Mutating a nanobody against a Gongylonema pulchrum BIG2 domain-containing protein

Target sequence: MSRILSCFYTVLIIRFAVQVDFEDEYRIPRDSRPGTVFGSVVAKSGTTVEYFTTNFNGETTSNAVQWADVDRRTGELRIIRNPKGRFANMEITMVSEGFTKTVTVSFLL

Starting nanobody (both chains are numbered sequentially): QVQLQESGGGLVQAGGSLRLSCTYSGQIYRIKYMGWFRQAPGKERETVATINMMNGNTQYADAVKGRFTISRDNAKDTVYLEMNSLKPEDTAVYYCASSRINSGPDEYDNWGQGTQVTVSS

Computed backbone of the complex, before any changes:
């Protein structure tokens, strides 16, 4: 009897880990225009999650300009400038009550 | 798959300089970190220098700090190790390696063949 109740409490504690649904990479047409939504990152937190781009590296030289972003409230991935280069990587930080997690998505042109 | 090719090793006098090159190809968009590692005879392989390919941040082993510089040239898909003030204890086979985005920290899953650096006294 008592061992079964202890097991249930242990399982409940483990359930606070946040799962994140996202694709590792996206194929982006070179002619994509600002405003285009092409994907999303979803944290299954159970509380409100905010999404931030915390790093963006375009492939080209030190002048790389960020051309994709994540919607702070929805996690939608959007083109914000004409895409450049062969690829780019974007770090997305997700913040919710008691939790912070970072993932990286890749864009292929 | 990422392919790595080192070059630039050789024999050099103590106090001298050498530049290693590592050209990367294939699915290069999967690369998050590039690094140089070395293994001397009878010793374990050790980290020399790493570079975050997303933001350019670098890290160095204490033994090489101030003497070695890791850098990249994305136009040539190449990472360099500039080695200055070389000492006999820098003698080793030097390896280039890469890690993928979203892999665990310090998980380098692609390795070059290695290039010998020998520093004579």
């Amino acid at each position: 009897m008592s061992r079964i109740l202890s097991c249930f409490y242990t399982v409940l504690i483990i359930r606070f880990a946040v799962q994140v649904d996202f694709e590792d990479e996206y194929r982006i047409p070179r002619d994509s225009r600002p405003g285009t939504v092409f994907g999303s990152v979803v944290a299954k937190s159970g509380t409100t999650v905010e999404y931030f781009t915390t790093n963006f590296n375009g492939e080209t030289t030190s002048n790389a300009v960020q051309w994709a972003d994540v919607d702070r409230r929805t996690g939608e991935l959007r083109i914000i400038r004409n895409p450049k280069g062969r690829f780019a990587n974007m770090e997305i930080t997700m913040v919710s009550e008691g939790f912070t997690k970072t993932v990286t998505v890749s864009f292929l042109l | 798959q990422v392919q790595l090719q080192e070059s630039g090793g050789g024999l050099v006098q103590a106090g001298g300089s050498l530049r290693l090159s590592c050209t990367y190809s294939g699915q290069i968009y999967r690369i998050k970190y590039m690094g140089w590692f070395r293994q001397a005879p009878g010793k374990e392989r050790e980290t020399v220098a790493t570079i975050n390919m997303m933001n350019g941040n670098t890290q160095y082993a204490d033994a090489v700090k101030g003497r070695f510089t890791i850098s990249r040239d994305n136009a040539k898909d190449t990472v360099y190790l500039e080695m200055n003030s070389l000492k006999p204890e820098d003698t080793a086979v030097y390896y280039c390696a890469s890690s993928r985005i979203n892999s665990g920290p310090d998980e380098y899953d692609n390795w070059g063949q290695g290039t010998q650096v020998t520093v004579s006294s």

Nothing here is measured at the bench: all structures and effects on binding are computed predictions.

1. In what direction, if any, do I28→W and N102→S move binding? Result: Sharply downward, by prediction. In the parent sequence, I28 in the binder's CDR1 loop rests against target F87, and N102 in CDR3 hydrogen-bonds to the backbone of target T104. The candidate has no reliable pose, and either mutation could be responsible. Neither is kept.

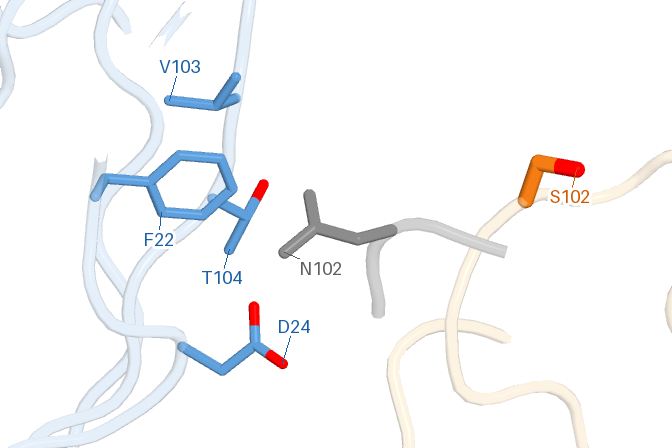
N102→S overlaid on the parent's pose, with the old side chain gray, the new one orange, and target F22, D24, V103 and T104 blue. Here and below, any dashes link polar atoms that lie close in one sampled model; the discussion ignores those that don't recur across predictions.

2. Does N55→Y in CDR2 disrupt the binder's association with the target? Result: No, predicted association is about the same. The asparagine has no lasting contact, whereas tyrosine lies against the target's own N55 and hydrogen-bonds to target E91. These added contacts bring no clear benefit, and the parent sequence stays.

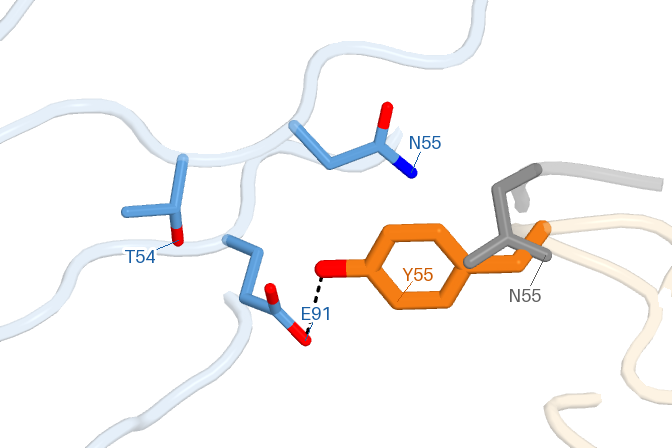
Binder N55→Y beside target T54, N55 and E91.

3. I only have budget for candidates that improve binding. Does I101→R qualify? Result: It doesn't; predicted binding goes down, and the mutation is dropped. Binder I101 leans on target T104, while the arginine candidate cannot be placed with confidence. A long, charged side chain may suit that spot less well than a compact, nonpolar one.

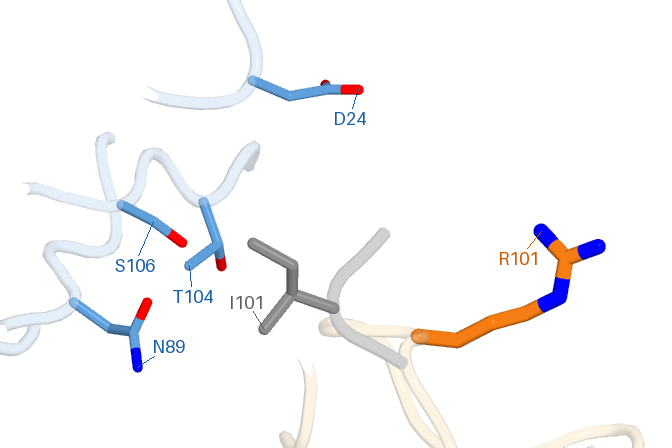
I101→R overlaid on the parent's pose, near target D24, N89, T104 and S106.

4. Which way do Y29→F and I101→A move binding? Result: Downward in the model, so both are set aside. Binder Y29 hydrogen-bonds to target E25 and nestles against target F87 and L108. Phenylalanine lacks the hydroxyl for that bond, and alanine has less reach toward target T104. Either loss could matter, but the candidate's pose is uncertain.

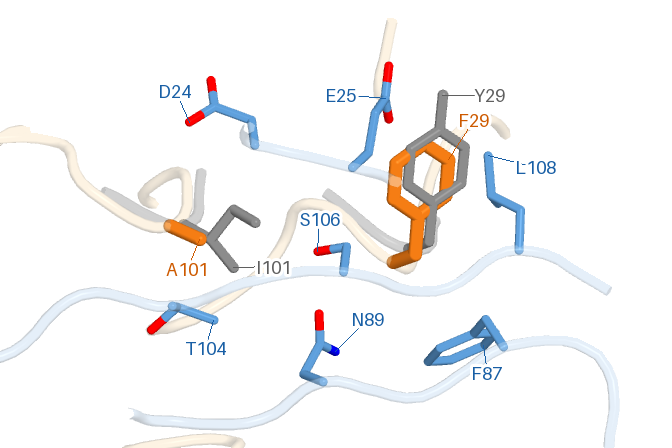
Y29→F and I101→A with target E25, F87, T104 and L108.

5. Do M53→Q and G56→Y disrupt association? Result: No, they are predicted to promote it, and both enter the parent sequence. Binder residue 53 only grazes target N57, before and after. Where G56 has no stable contact, tyrosine reaches target T61, and the backbone of binder M54 gains a hydrogen bond to target N57. CDR2 appears better seated, though neither mutation can be credited alone.

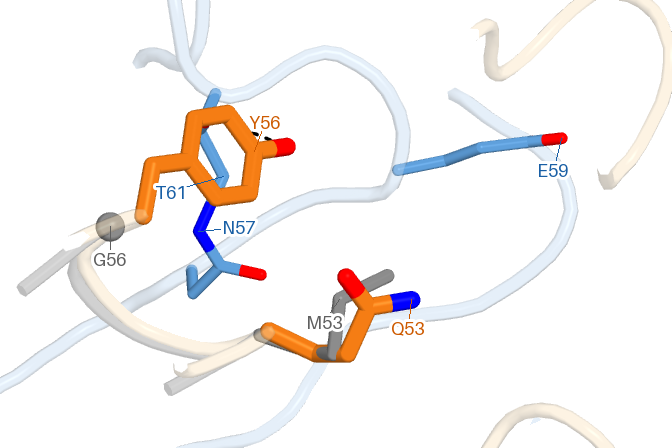
M53→Q and G56→Y near target N57, E59 and T61.

6. If only improved binding earns a place, do Q53→M and N102→G qualify? Result: They don't; computed binding falls. Methionine gives up the faint touch on target N57, and glycine loses both the packing and the hydrogen bond with target T104. The second loss looks more substantial, but it is not tested separately.

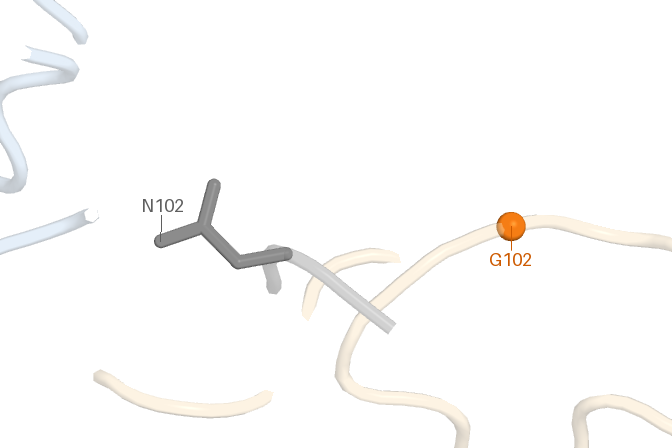
N102→G with the old binder overlaid on the new pose and no target residue near enough to draw.

7. In what direction do I101→Q and N102→F shift binding? Result: Downward, as modelled, and the parent sequence stands. Binder Q101 trades target N89 for F22 and takes over the bond to the target T104 backbone, while binder F102 moves to target K101 and V103. The pose shifts, giving binder K32 and M54 new hydrogen bonds but separating binder M54, N74 and D77 from target E91, E59 and R86, respectively. The losses may outweigh the gains.

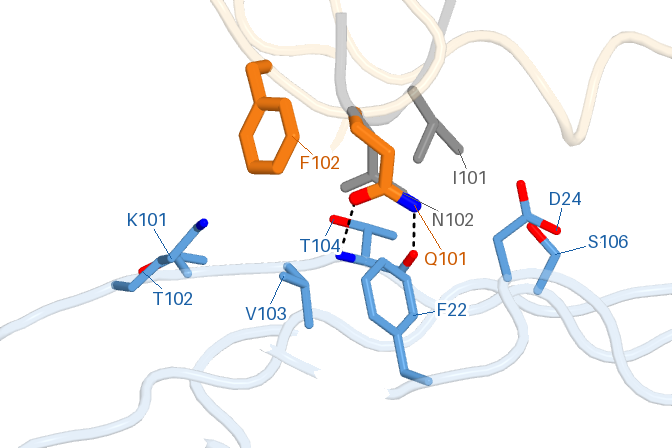
I101→Q and N102→F with target F22, K101, V103 and T104.

8. Does Y29→L disrupt association? Result: Yes, severely in the prediction, so tyrosine stays. In the current parent sequence, Y29 touches target E25, F87, S106 and L108, hydrogen-bonding to E25 through its side chain and to target N89 through its backbone. Leucine yields no dependable pose, plausibly because it offers neither a broad ring nor a side-chain hydrogen-bond donor.

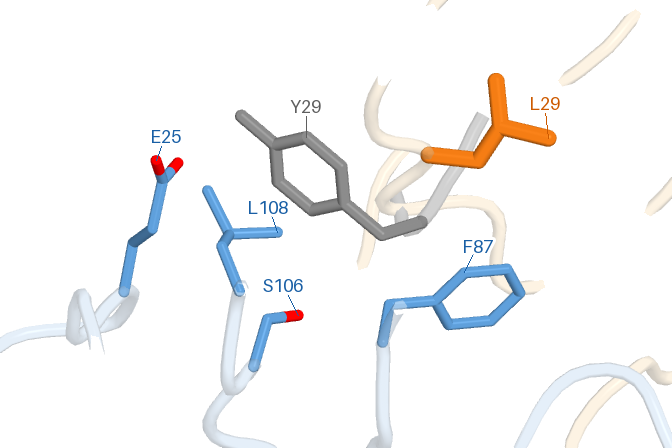
Y29→L among target E25, F87, S106 and L108.

9. On a budget reserved for better binders, do Y29→T and K32→R qualify? Result: They don't; expected binding drops steeply, with no trustworthy pose. Threonine is probably too small to span target E25, F87 and L108 as tyrosine does. Binder K32 only brushes target E91, and the separate effect of arginine there is unknown.

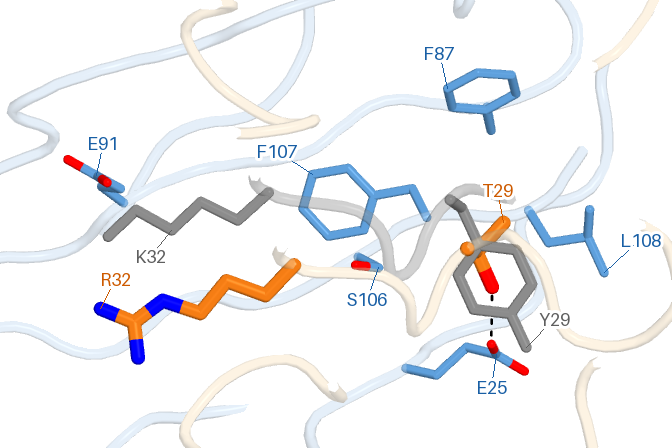
Y29→T and K32→R near target E25, F87, E91 and L108.

10. Which way, if any, do Q53→L and I101→V move binding? Result: Neither way; predicted binding roughly stays put, and so does the parent sequence. Leucine skims target N57 just as glutamine does. Valine loses isoleucine's contact with target N89 but keeps target T104, suggesting that a smaller branched, nonpolar residue is tolerated.

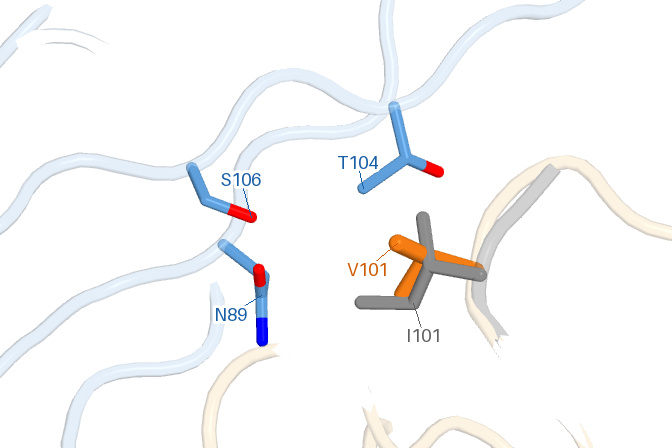
I101→V beside target N89, T104 and S106.

11. Does K32→I disrupt association? Result: No, modelled association is promoted, and the mutation is carried forward. Lysine scarcely reaches target E91, whereas isoleucine settles against target N89 and T104, probably a better match for these uncharged strand residues. Binder R30 and R100 gain salt bridges to target D24, and R100 also bonds to its backbone. Together these apparently outweigh the contacts lost from binder M54 to target E91 and from binder I101 and N102 to target T104.

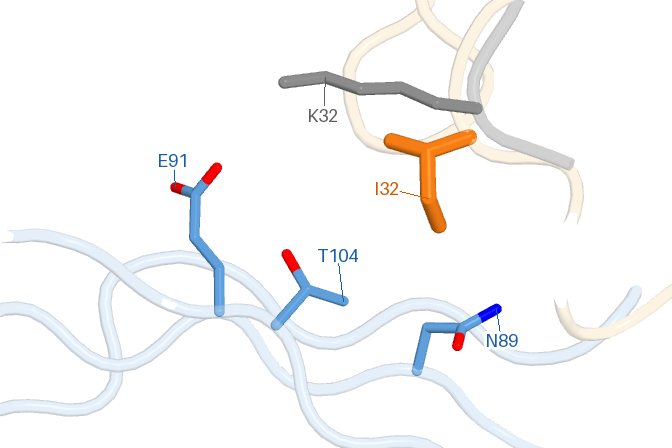
K32→I with target N89, E91 and T104.

12. I can only fund gains in binding. Do Y29→K and R100→N qualify? Result: They don't; predicted binding is far weaker, and no pose is convincing. Lysine removes the ring lying on target F87 and L108. Binder R100 pairs with target D24 and hydrogen-bonds to target S106 and the D24 and T104 backbones, a network that short, neutral asparagine is unlikely to sustain. The two effects cannot be separated.

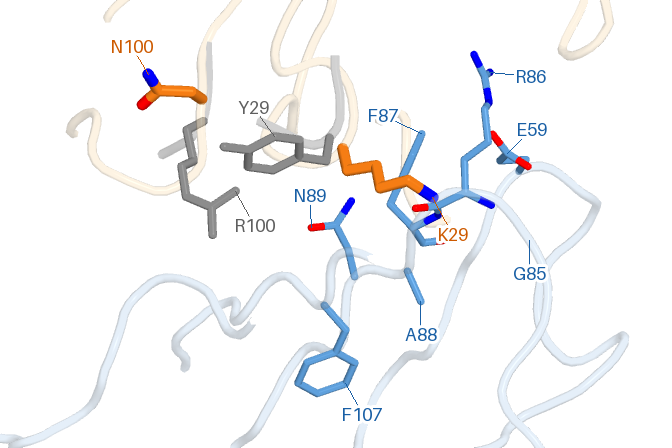
Y29→K and R100→N overlaid on the parent's pose, with target R86, F87, N89 and F107.

13. In what direction does I28→R move binding? Result: Far downward, by computation, so isoleucine is retained. Binder I28 makes a hydrophobic contact with target F87, and the candidate's placement is unresolved. Although arginine can stack on aromatic rings, this site seems to prefer a compact, nonpolar partner.

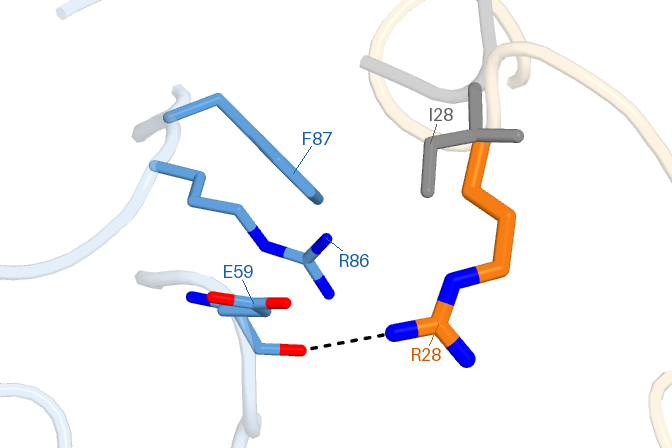
I28→R near target E59, R86 and F87.

14. Do Y29→M and Y56→T disrupt association? Result: Yes, the predicted disruption is large, and neither is kept. Binder Y29 covers the patch around target F87, while binder Y56 now touches target T61 and hydrogen-bonds to target N57 and the T60 backbone. With both rings gone there is no reliable pose, and this pair cannot show which matters more.

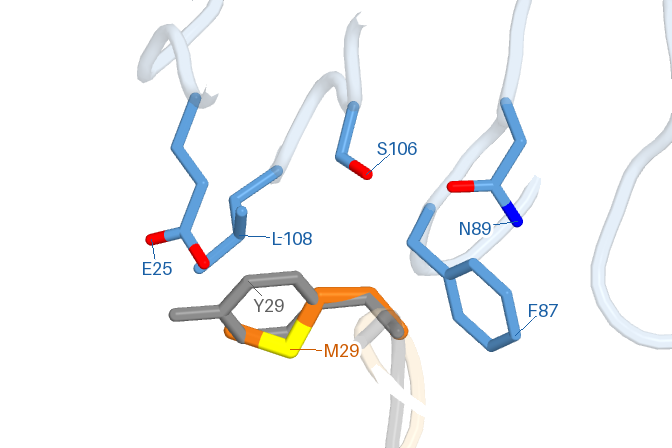
Y29→M from the paired mutations, with target E25, F87, N89 and L108.

15. Does Y29→M alone qualify for a budget limited to improvements? Result: It doesn't; modelled binding falls sharply. Even with binder Y56 intact, the pose is uncertain, so this mutation is enough for a large loss. Flexible methionine presumably cannot replace tyrosine's flat face on target F87 and L108 or its hydrogen bond to target E25.

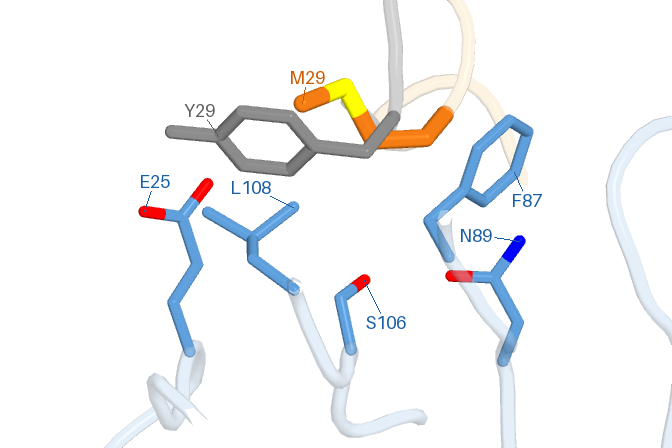
Y29→M with target E25, F87, N89, S106 and L108.

16. Which way do Y29→W and G104→D move binding? Result: Upward in the prediction, and both are adopted. Tryptophan keeps all of tyrosine's contacts, with its ring NH able to donate the hydrogen bond to target E25. Binder residue 104 has no persistent target contact as glycine or aspartate. The larger ring may cover the patch better, but the unchanged contacts do not explain the gain, and neither mutation is isolated.

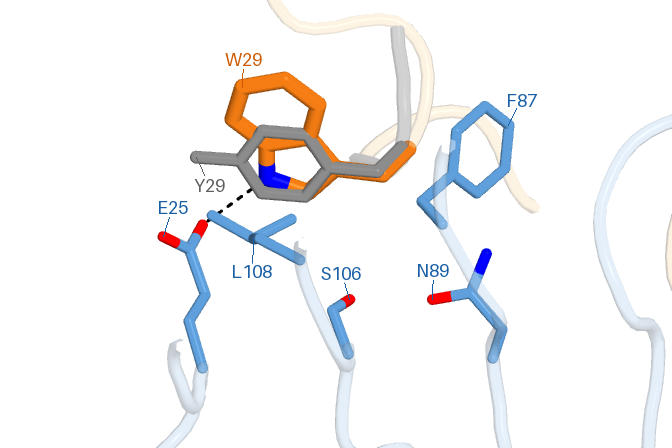
Y29→W among target E25, F87, N89, S106 and L108.

The best design overall carries Y29→W, K32→I, M53→Q, G56→Y and G104→D. It is predicted to bind far better than the start, with moderate confidence in its interface.

Final sequence: QVQLQESGGGLVQAGGSLRLSCTYSGQIWRIIYMGWFRQAPGKERETVATINQMNYNTQYADAVKGRFTISRDNAKDTVYLEMNSLKPEDTAVYYCASSRINSDPDEYDNWGQGTQVTVSS

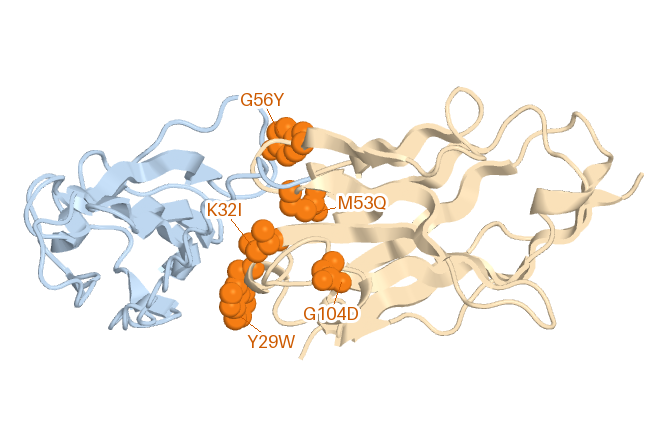
The final complex, with the target pale blue, the binder pale orange and side chains that differ from the start as orange spheres.

What does this target want from a binder? The predictions favor an interface built around CDR1: an aromatic hydrogen-bond donor at binder position 29, facing target E25, F87 and L108, and compact hydrophobic residues at binder 28 and 32, against target F87 and the N89/T104 pair, respectively. Around these, binder R30 pairs with target D24 and E25, R100 with target D24, and D77 with target R86, though none is tested alone. In CDR2, Q53 and Y56 are favored together, with binder M54 lying across the strands that carry target N57 and N89.

The predictions argue against leucine or methionine at binder position 29 and arginine at 28 or 101. Every candidate that replaces binder N102 also fares worse, though always alongside another mutation. Extra contacts alone, as with tyrosine at binder position 55, do not ensure better predicted binding.